Client: The target is a Rieske domain-containing protein from unclassified Bacteroidota.

Target sequence: MGIKLDAKYYFHKFVSKIMKRINTIFLLVALFSIFACTKDNPVDEIIPYANVNFTINPASIQYDNLNIVGNFAYVTGGYRGIILYHASLNEYKAFERTSPYDFPNDFECRVKVDESGLIAVDECSGSKYILLDGSPFEGPATLPLKQYNAVFDGVNLHVFN

Starting minibinder: DKIKELEKKIEEIEKNKEYVDSPMLELLKNSVKNADPKDEKKYEALKAILEYTLRQIAEKKAQ

A model of the two together, with the target as the first chain:
């Protein structure tokens, strides 16, 4: 009688100890999940939201040979226009033309592609941006160009936010 | 020549690729590979971008 009671007591204590460890591990995993933090791109807070949702064929004549790697096209859309850039075989970029450096103080300032086809220039401030990723690399600007999603399916380019 | 100069800069960036965004490095490599040596404006732009990238690497290494 007494030996069986002792074994049952130790078994319950062992199981309780394991259950506490499992609960602690679950709590730690749950706590770790709440540390997941996404940071907003500051340029999204500066330039007013505009709904962007359109699809084009980059091979269409109206897009100035956008289907050729290294080419670009200006399109209507976004806040004050969009640059579409063909960065690599299946990768396009879509940039808001509104200058993130000059807006809102000089809200008419827009970037344009220079003669190289690789640089977007803000002629108001002299800031220059790399069209490969929208990052500033020359002049006073420190924030990148606002980007839209650009997904190419092999035939059509879907541009959206 | 001009293309070989750009390729040497790419090689230096690749030696320090831990300081460079991997998708950006691939785009730079493709731009140099596809560069037309007669396009002076594109050569100057690629050169400026690669030099900027190398300066950014140096700054990150100094941190």
């Amino acid at each position: 009688m007494g030996i069986k009671l002792d074994a049952k007591y130790y078994f319950h204590k062992f199981v309780s100890k394991i259950m506490k460890r499992i609960n602690t591990i679950f709590l730690l995993v749950a706590l770790f999940s709440i540390f997941a933090c996404t940071k907003d791109n500051p340029v999204d807070e500066i330039i007013p939201y505009a709904n962007v949702n359109f699809t084009i064929n980059p091979a269409s004549i109206q897009y100035d040979n956008l289907n050729i790697v290294g080419n670009f096209a200006y399109v209507t859309g976004g806040y004050r226009g969009i640059i579409l850039y063909h960065a690599s075989l299946n990768e396009y970029k879509a940039f808001e033309r509104t200058s993130p450096y000059d807006f809102p103080n000089d809200f008419e300032c827009r970037v344009k592609v220079d003669e190289s086809g690789l640089i977007a220039v803000d002629e108001c401030s002299g800031s220059k941006y790399i069209l490969l990723d929208g990052s500033p690399f020359e002049g006073p600007a420190t924030l990148p160009l606002k980007q839209y999603n650009a997904v190419f399916d092999g035939v059509n380019l879907h541009v959206f936010n | 020549d001009k293309i070989k100069e750009l390729e040497k800069k790419i090689e230096e960036i690749e030696k320090n690729k831990e300081y460079v965004d991997s998708p950006m490095l691939e785009l730079l490599k493709n731009s140099v590979k596809n560069a037309d040596p007669k396009d002076e404006k594109k050569y100057e732009a690629l050169k400026a971008i690669l030099e900027y990238t190398l300066r950014q690497i140096a700054e990150k290494k100094a941190q």

Consultant: All structures and outcomes here are computed by a model, not measured.

Client: What do the binder replacements L28I and K41F do?

Consultant: The pair is far inferior by the score, with no reliable pose. Originally, L28 in helix 2 touches target L132, and K41 in helix 3 forms a salt bridge with target E115. Phenylalanine cannot pair charges, but either replacement could be responsible.

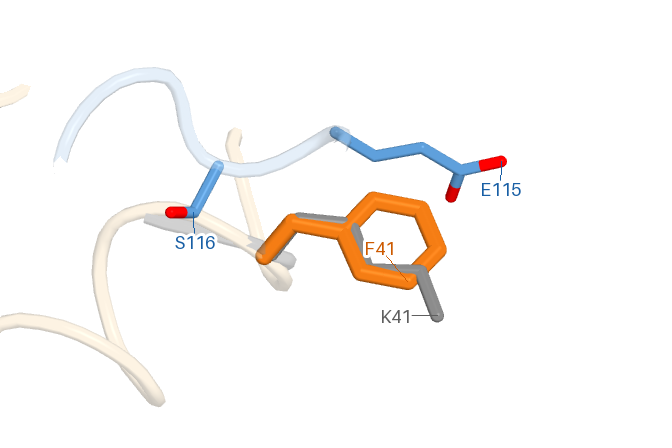
K41F overlaid on the earlier pose near target E115 and S116, with the old side chain gray, the new orange and target residues blue. Throughout, dashed lines are the polar contacts of just the one model drawn; a bond that most other predictions lack is treated as absent in the text.

Client: And K41L alone?

Consultant: It underperforms in silico. Leucine still lies against target E115 and S116 but loses the salt bridge, suggesting that the charge matters.

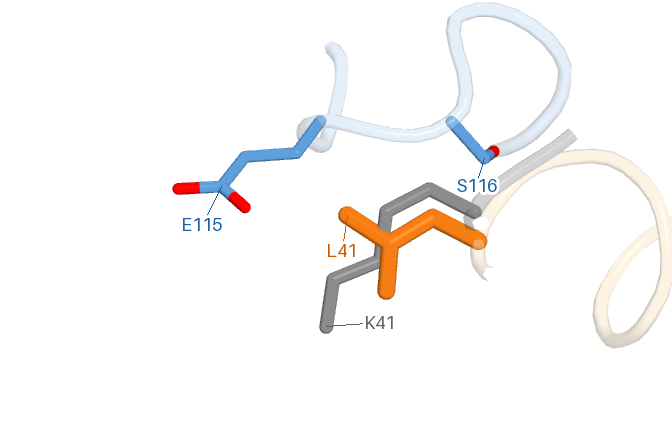
K41L beside target E115 and S116.

Client: How does N30D in helix 2 fare?

Consultant: It is predicted to be harmless. Either side chain only grazes target S88, and binder Y52 loses contact with target I130 at no apparent cost. The starting design remains the running best.

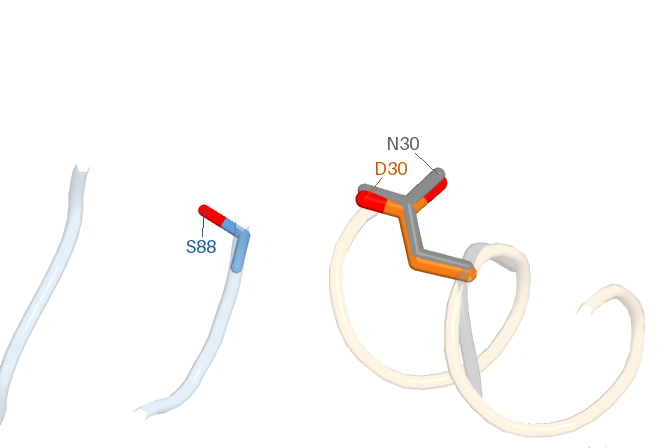
N30D beside target S88.

Client: What about K42L with Y52R, both in helix 3?

Consultant: That ranks far lower, without a dependable pose. Before the change, K42 rests on target L118, and Y52 on target I130 and F137. A charged arginine may suit that greasy surface poorly, though the two effects are inseparable here.

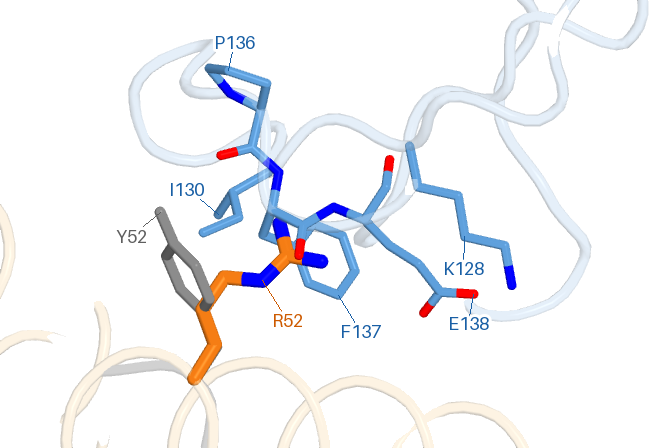
Y52R overlaid on the earlier pose near target I130, P136 and F137.

Client: And a round with S31A and L46V?

Consultant: Binding is much less likely, by the model, and the pose is uncertain. S31 in helix 2 only skims target L132, while L46 in helix 3 contacts target L118. The shorter valine might not reach, but neither replacement is tested alone.

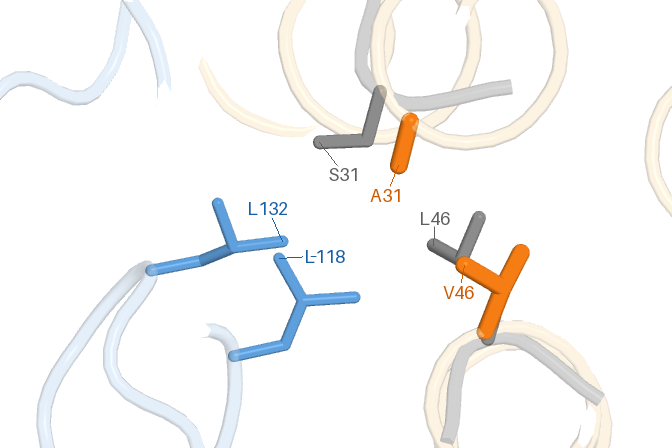
L46V and S31A near target L118 and L132.

Client: What comes of L27N plus Y52D?

Consultant: The variant is inferior by the score. In helix 2, N27 gives up leucine's contact with target A87, still touches target L132, and hydrogen bonds to that residue's backbone and to target E91. D52 loses target I130 and hardly reaches F137. The new bonds apparently cannot offset the lost nonpolar packing.

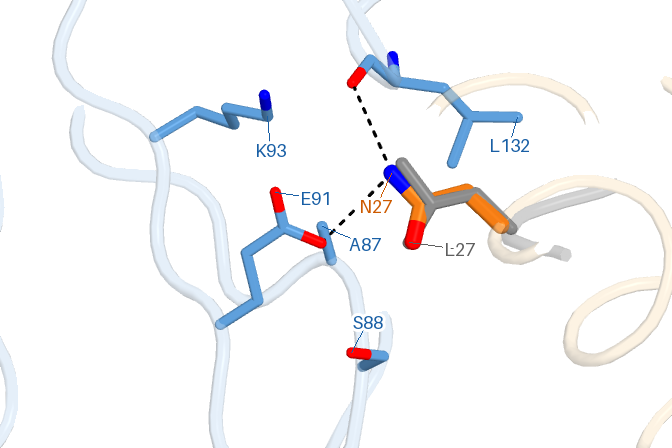
L27N among target A87, E91 and L132.

Client: How about A45W in helix 3?

Consultant: It is predicted to be very harmful, and no trustworthy pose emerges. Alanine already sits against target L118 and I119, so tryptophan probably has no room.

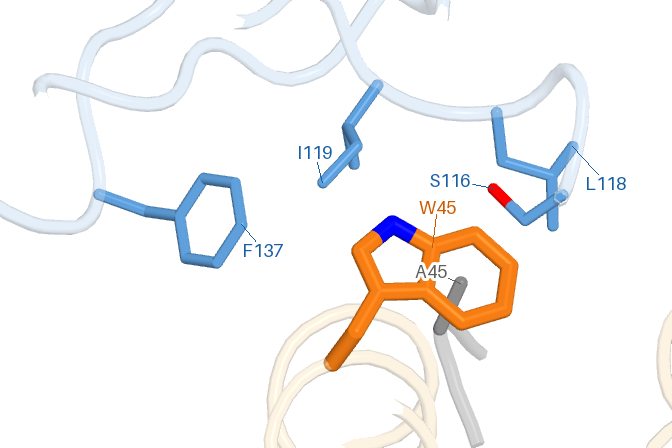
A45W near target S116, L118, I119 and F137.

Client: And N30D together with A45G?

Consultant: This outperforms the start in silico and becomes the running best. D30 brushes target A87 and S88, and G45 only lightly touches target S116, L118 and I119. Binder K41 also leaves target S116. Since N30D alone is neutral, glycine probably brings the gain, perhaps by letting the helix settle more comfortably.

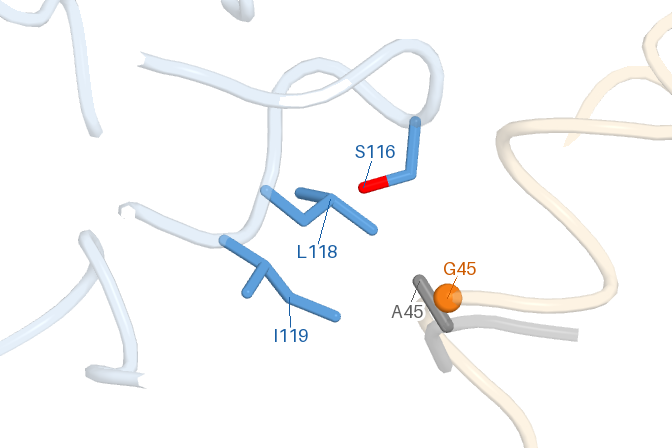
A45G beside target S116, L118 and I119.

Client: From there, what do I49Q and Y52W do?

Consultant: They rank far lower, with no credible pose. In the running best, both helix 3 residues contact target I130, and Y52 also touches target F137 and hydrogen bonds to the backbone of target P136. Glutamine's polarity, tryptophan's bulk or both could spoil that fit.

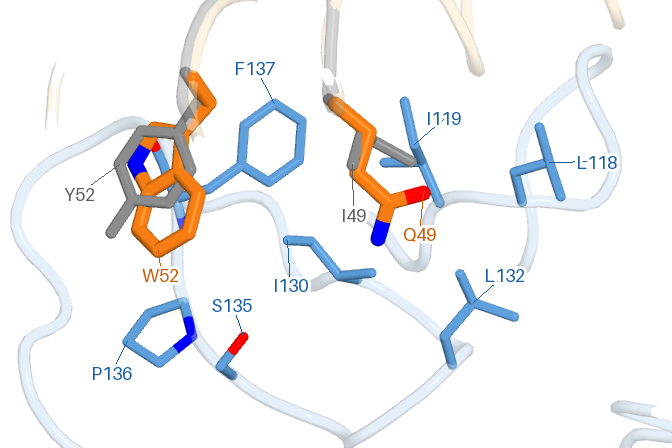
Y52W and I49Q overlaid on the earlier pose near target I130, P136 and F137.

Client: And I49F with Y52F?

Consultant: That pair underperforms badly in silico, again without a firm pose. F52 lacks tyrosine's hydrogen-bonding hydroxyl, and F49 may crowd target I130. Being hydrophobic seems insufficient here.

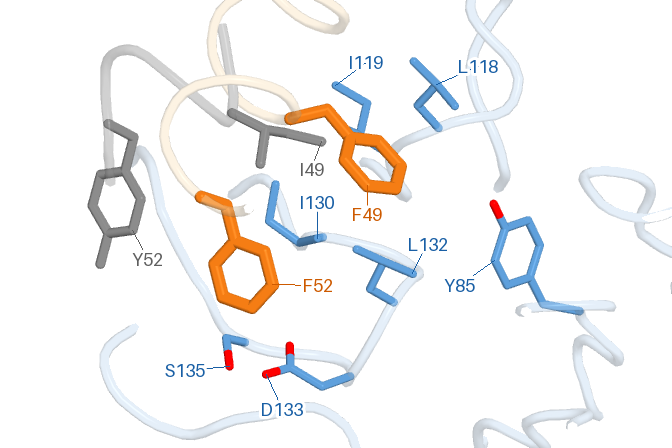
I49F and Y52F near target L118, I119 and I130.

Client: What about Y52Q by itself?

Consultant: It is far less likely to bind, by the model. Glutamine touches target F137 and hydrogen bonds to its backbone, but the I130 contact and P136 bond disappear, and the pose shifts. The tyrosine likely helps hold the binder in place.

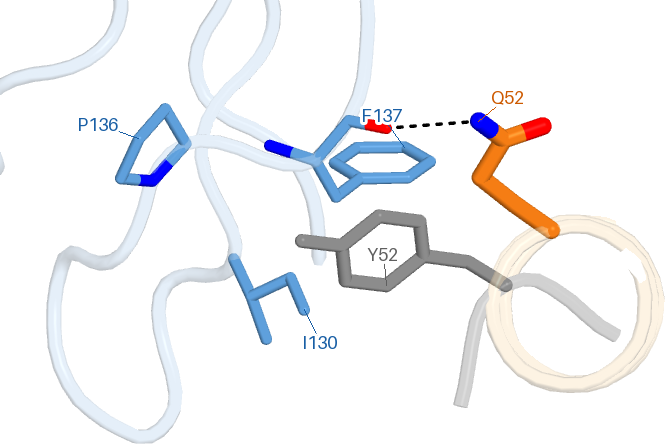
Y52Q beside target I130, P136 and F137.

Client: How does P23H in helix 2 compare?

Consultant: It is predicted to be helpful and joins the running best. Proline makes no lasting contact, whereas histidine lies against target E91 and hydrogen bonds to it. Supplying that acid with a partner plausibly explains the gain, even as binder K42 slips off target L118.

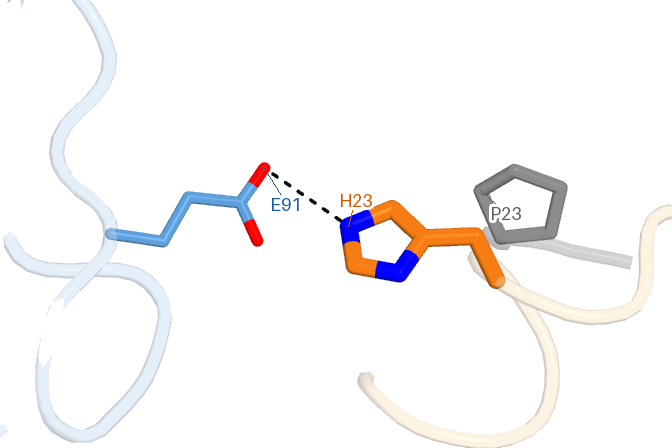
P23H beside target E91.

Client: What happens with M24F and A48I?

Consultant: Together they are superior by the score, and both carry forward. F24 in helix 2 keeps methionine's contacts with target I130, L132 and D133. I48 in helix 3 packs against target F137, which alanine scarcely reaches. Binder K42 also regains target L118 and hydrogen bonds to the backbone of target G70. Fuller hydrophobic coverage may help, but neither replacement earns sole credit.

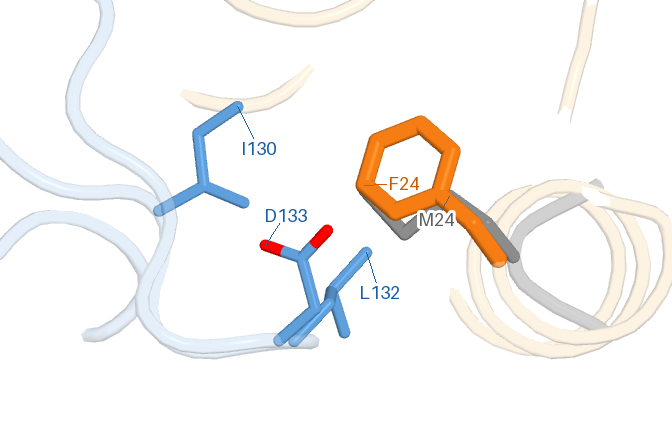
M24F beside target I130, L132 and D133.

Client: And L27G?

Consultant: It ranks about level, so the running best keeps leucine. Packing against target A87 and L132 fades to a light touch, while binder D30 gains a hydrogen bond to the backbone of target L89. That bond may compensate, or leucine may contribute little.

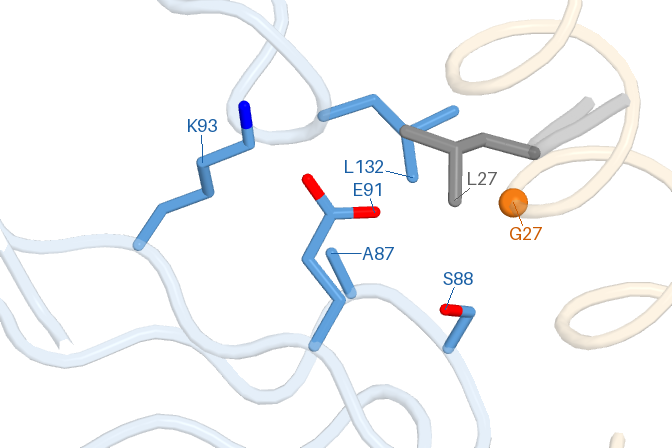
L27G near target A87, S88 and L132.

Client: What does a round with K42L and I49W give?

Consultant: The prediction is very harmful, with the pose unresolved. Leucine cannot make lysine's side-chain hydrogen bond to target G70, and tryptophan may be too large for isoleucine's place against target L118 and I130. Either could be at fault.

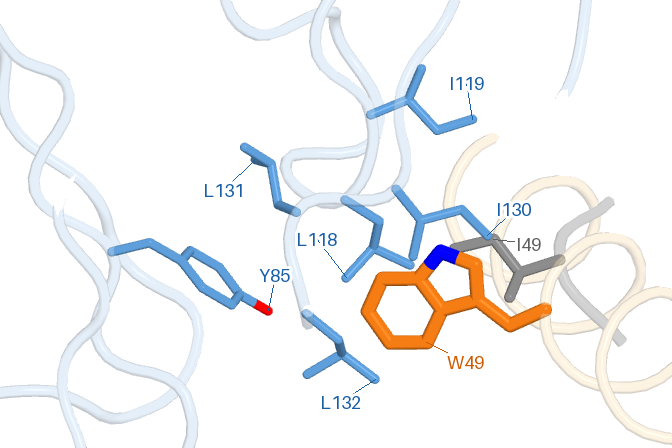
I49W near target L118, I119 and I130.

Client: How about F24M with L27N?

Consultant: This underperforms the running best in silico. M24 touches the same target residues as phenylalanine, and N27 keeps target L132 but loses A87. Since glycine is tolerated at 27, lost packing there is an incomplete explanation. Asparagine's polarity or the missing ring at 24 may matter.

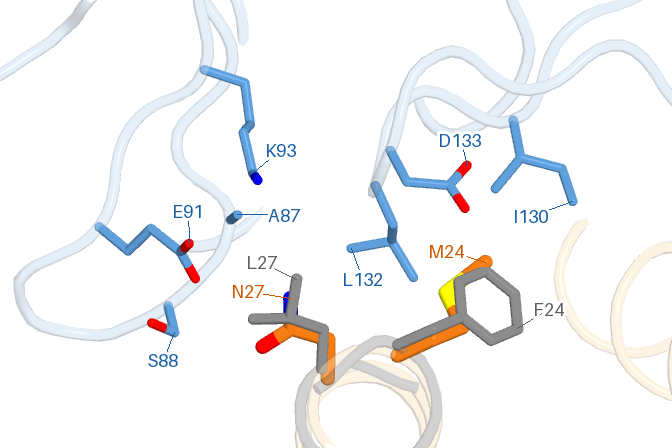
L27N and F24M near target A87, I130, L132 and D133.

Client: And F24Y with L28I?

Consultant: Binding is about equally likely, by the model, and neither is kept. Y24 holds target L132 and D133 but loses I130, while I28 touches L132 as leucine does. This tolerance hints that K41F causes the first round's drop.

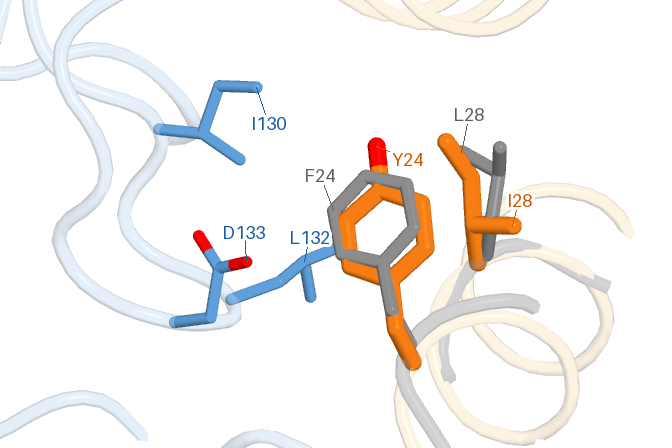
F24Y and L28I beside target I130, L132 and D133.

Client: Which design is best overall?

Consultant: The one carrying P23H, M24F, N30D, A45G and A48I. It ranks far higher than the start, with a confidently predicted interface.

Its sequence: DKIKELEKKIEEIEKNKEYVDSHFLELLKDSVKNADPKDEKKYEGLKIILEYTLRQIAEKKAQ

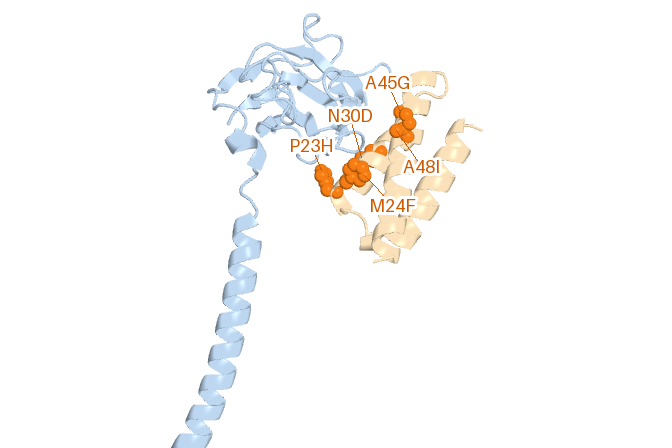
The final complex, with the target pale blue, the binder pale orange and side chains that differ from the start as orange spheres.

Client: So what does this target want from a binder?

Consultant: The predictions favor hydrophobic cover over target L118, I130, L132 and F137, supported by a few polar contacts. On binder helix 2, that means histidine at 23 for target E91, probably an aromatic ring at 24, and leucine or isoleucine at 28. Position 27 accepts leucine or glycine, and 30 asparagine or aspartate.

On helix 3, they favor lysine at 41 for target E115, a tiny residue at 45, and tyrosine at 52 against target I130 and F137. K42, L46, I48 and I49 also look worth keeping, though they are only changed in pairs.

The model most clearly disfavors losing the charge at 41, adding bulk at 45 and putting glutamine at 52. With less certainty, it also argues against aromatic or polar residues at 49, other replacements at 52 and asparagine at 27.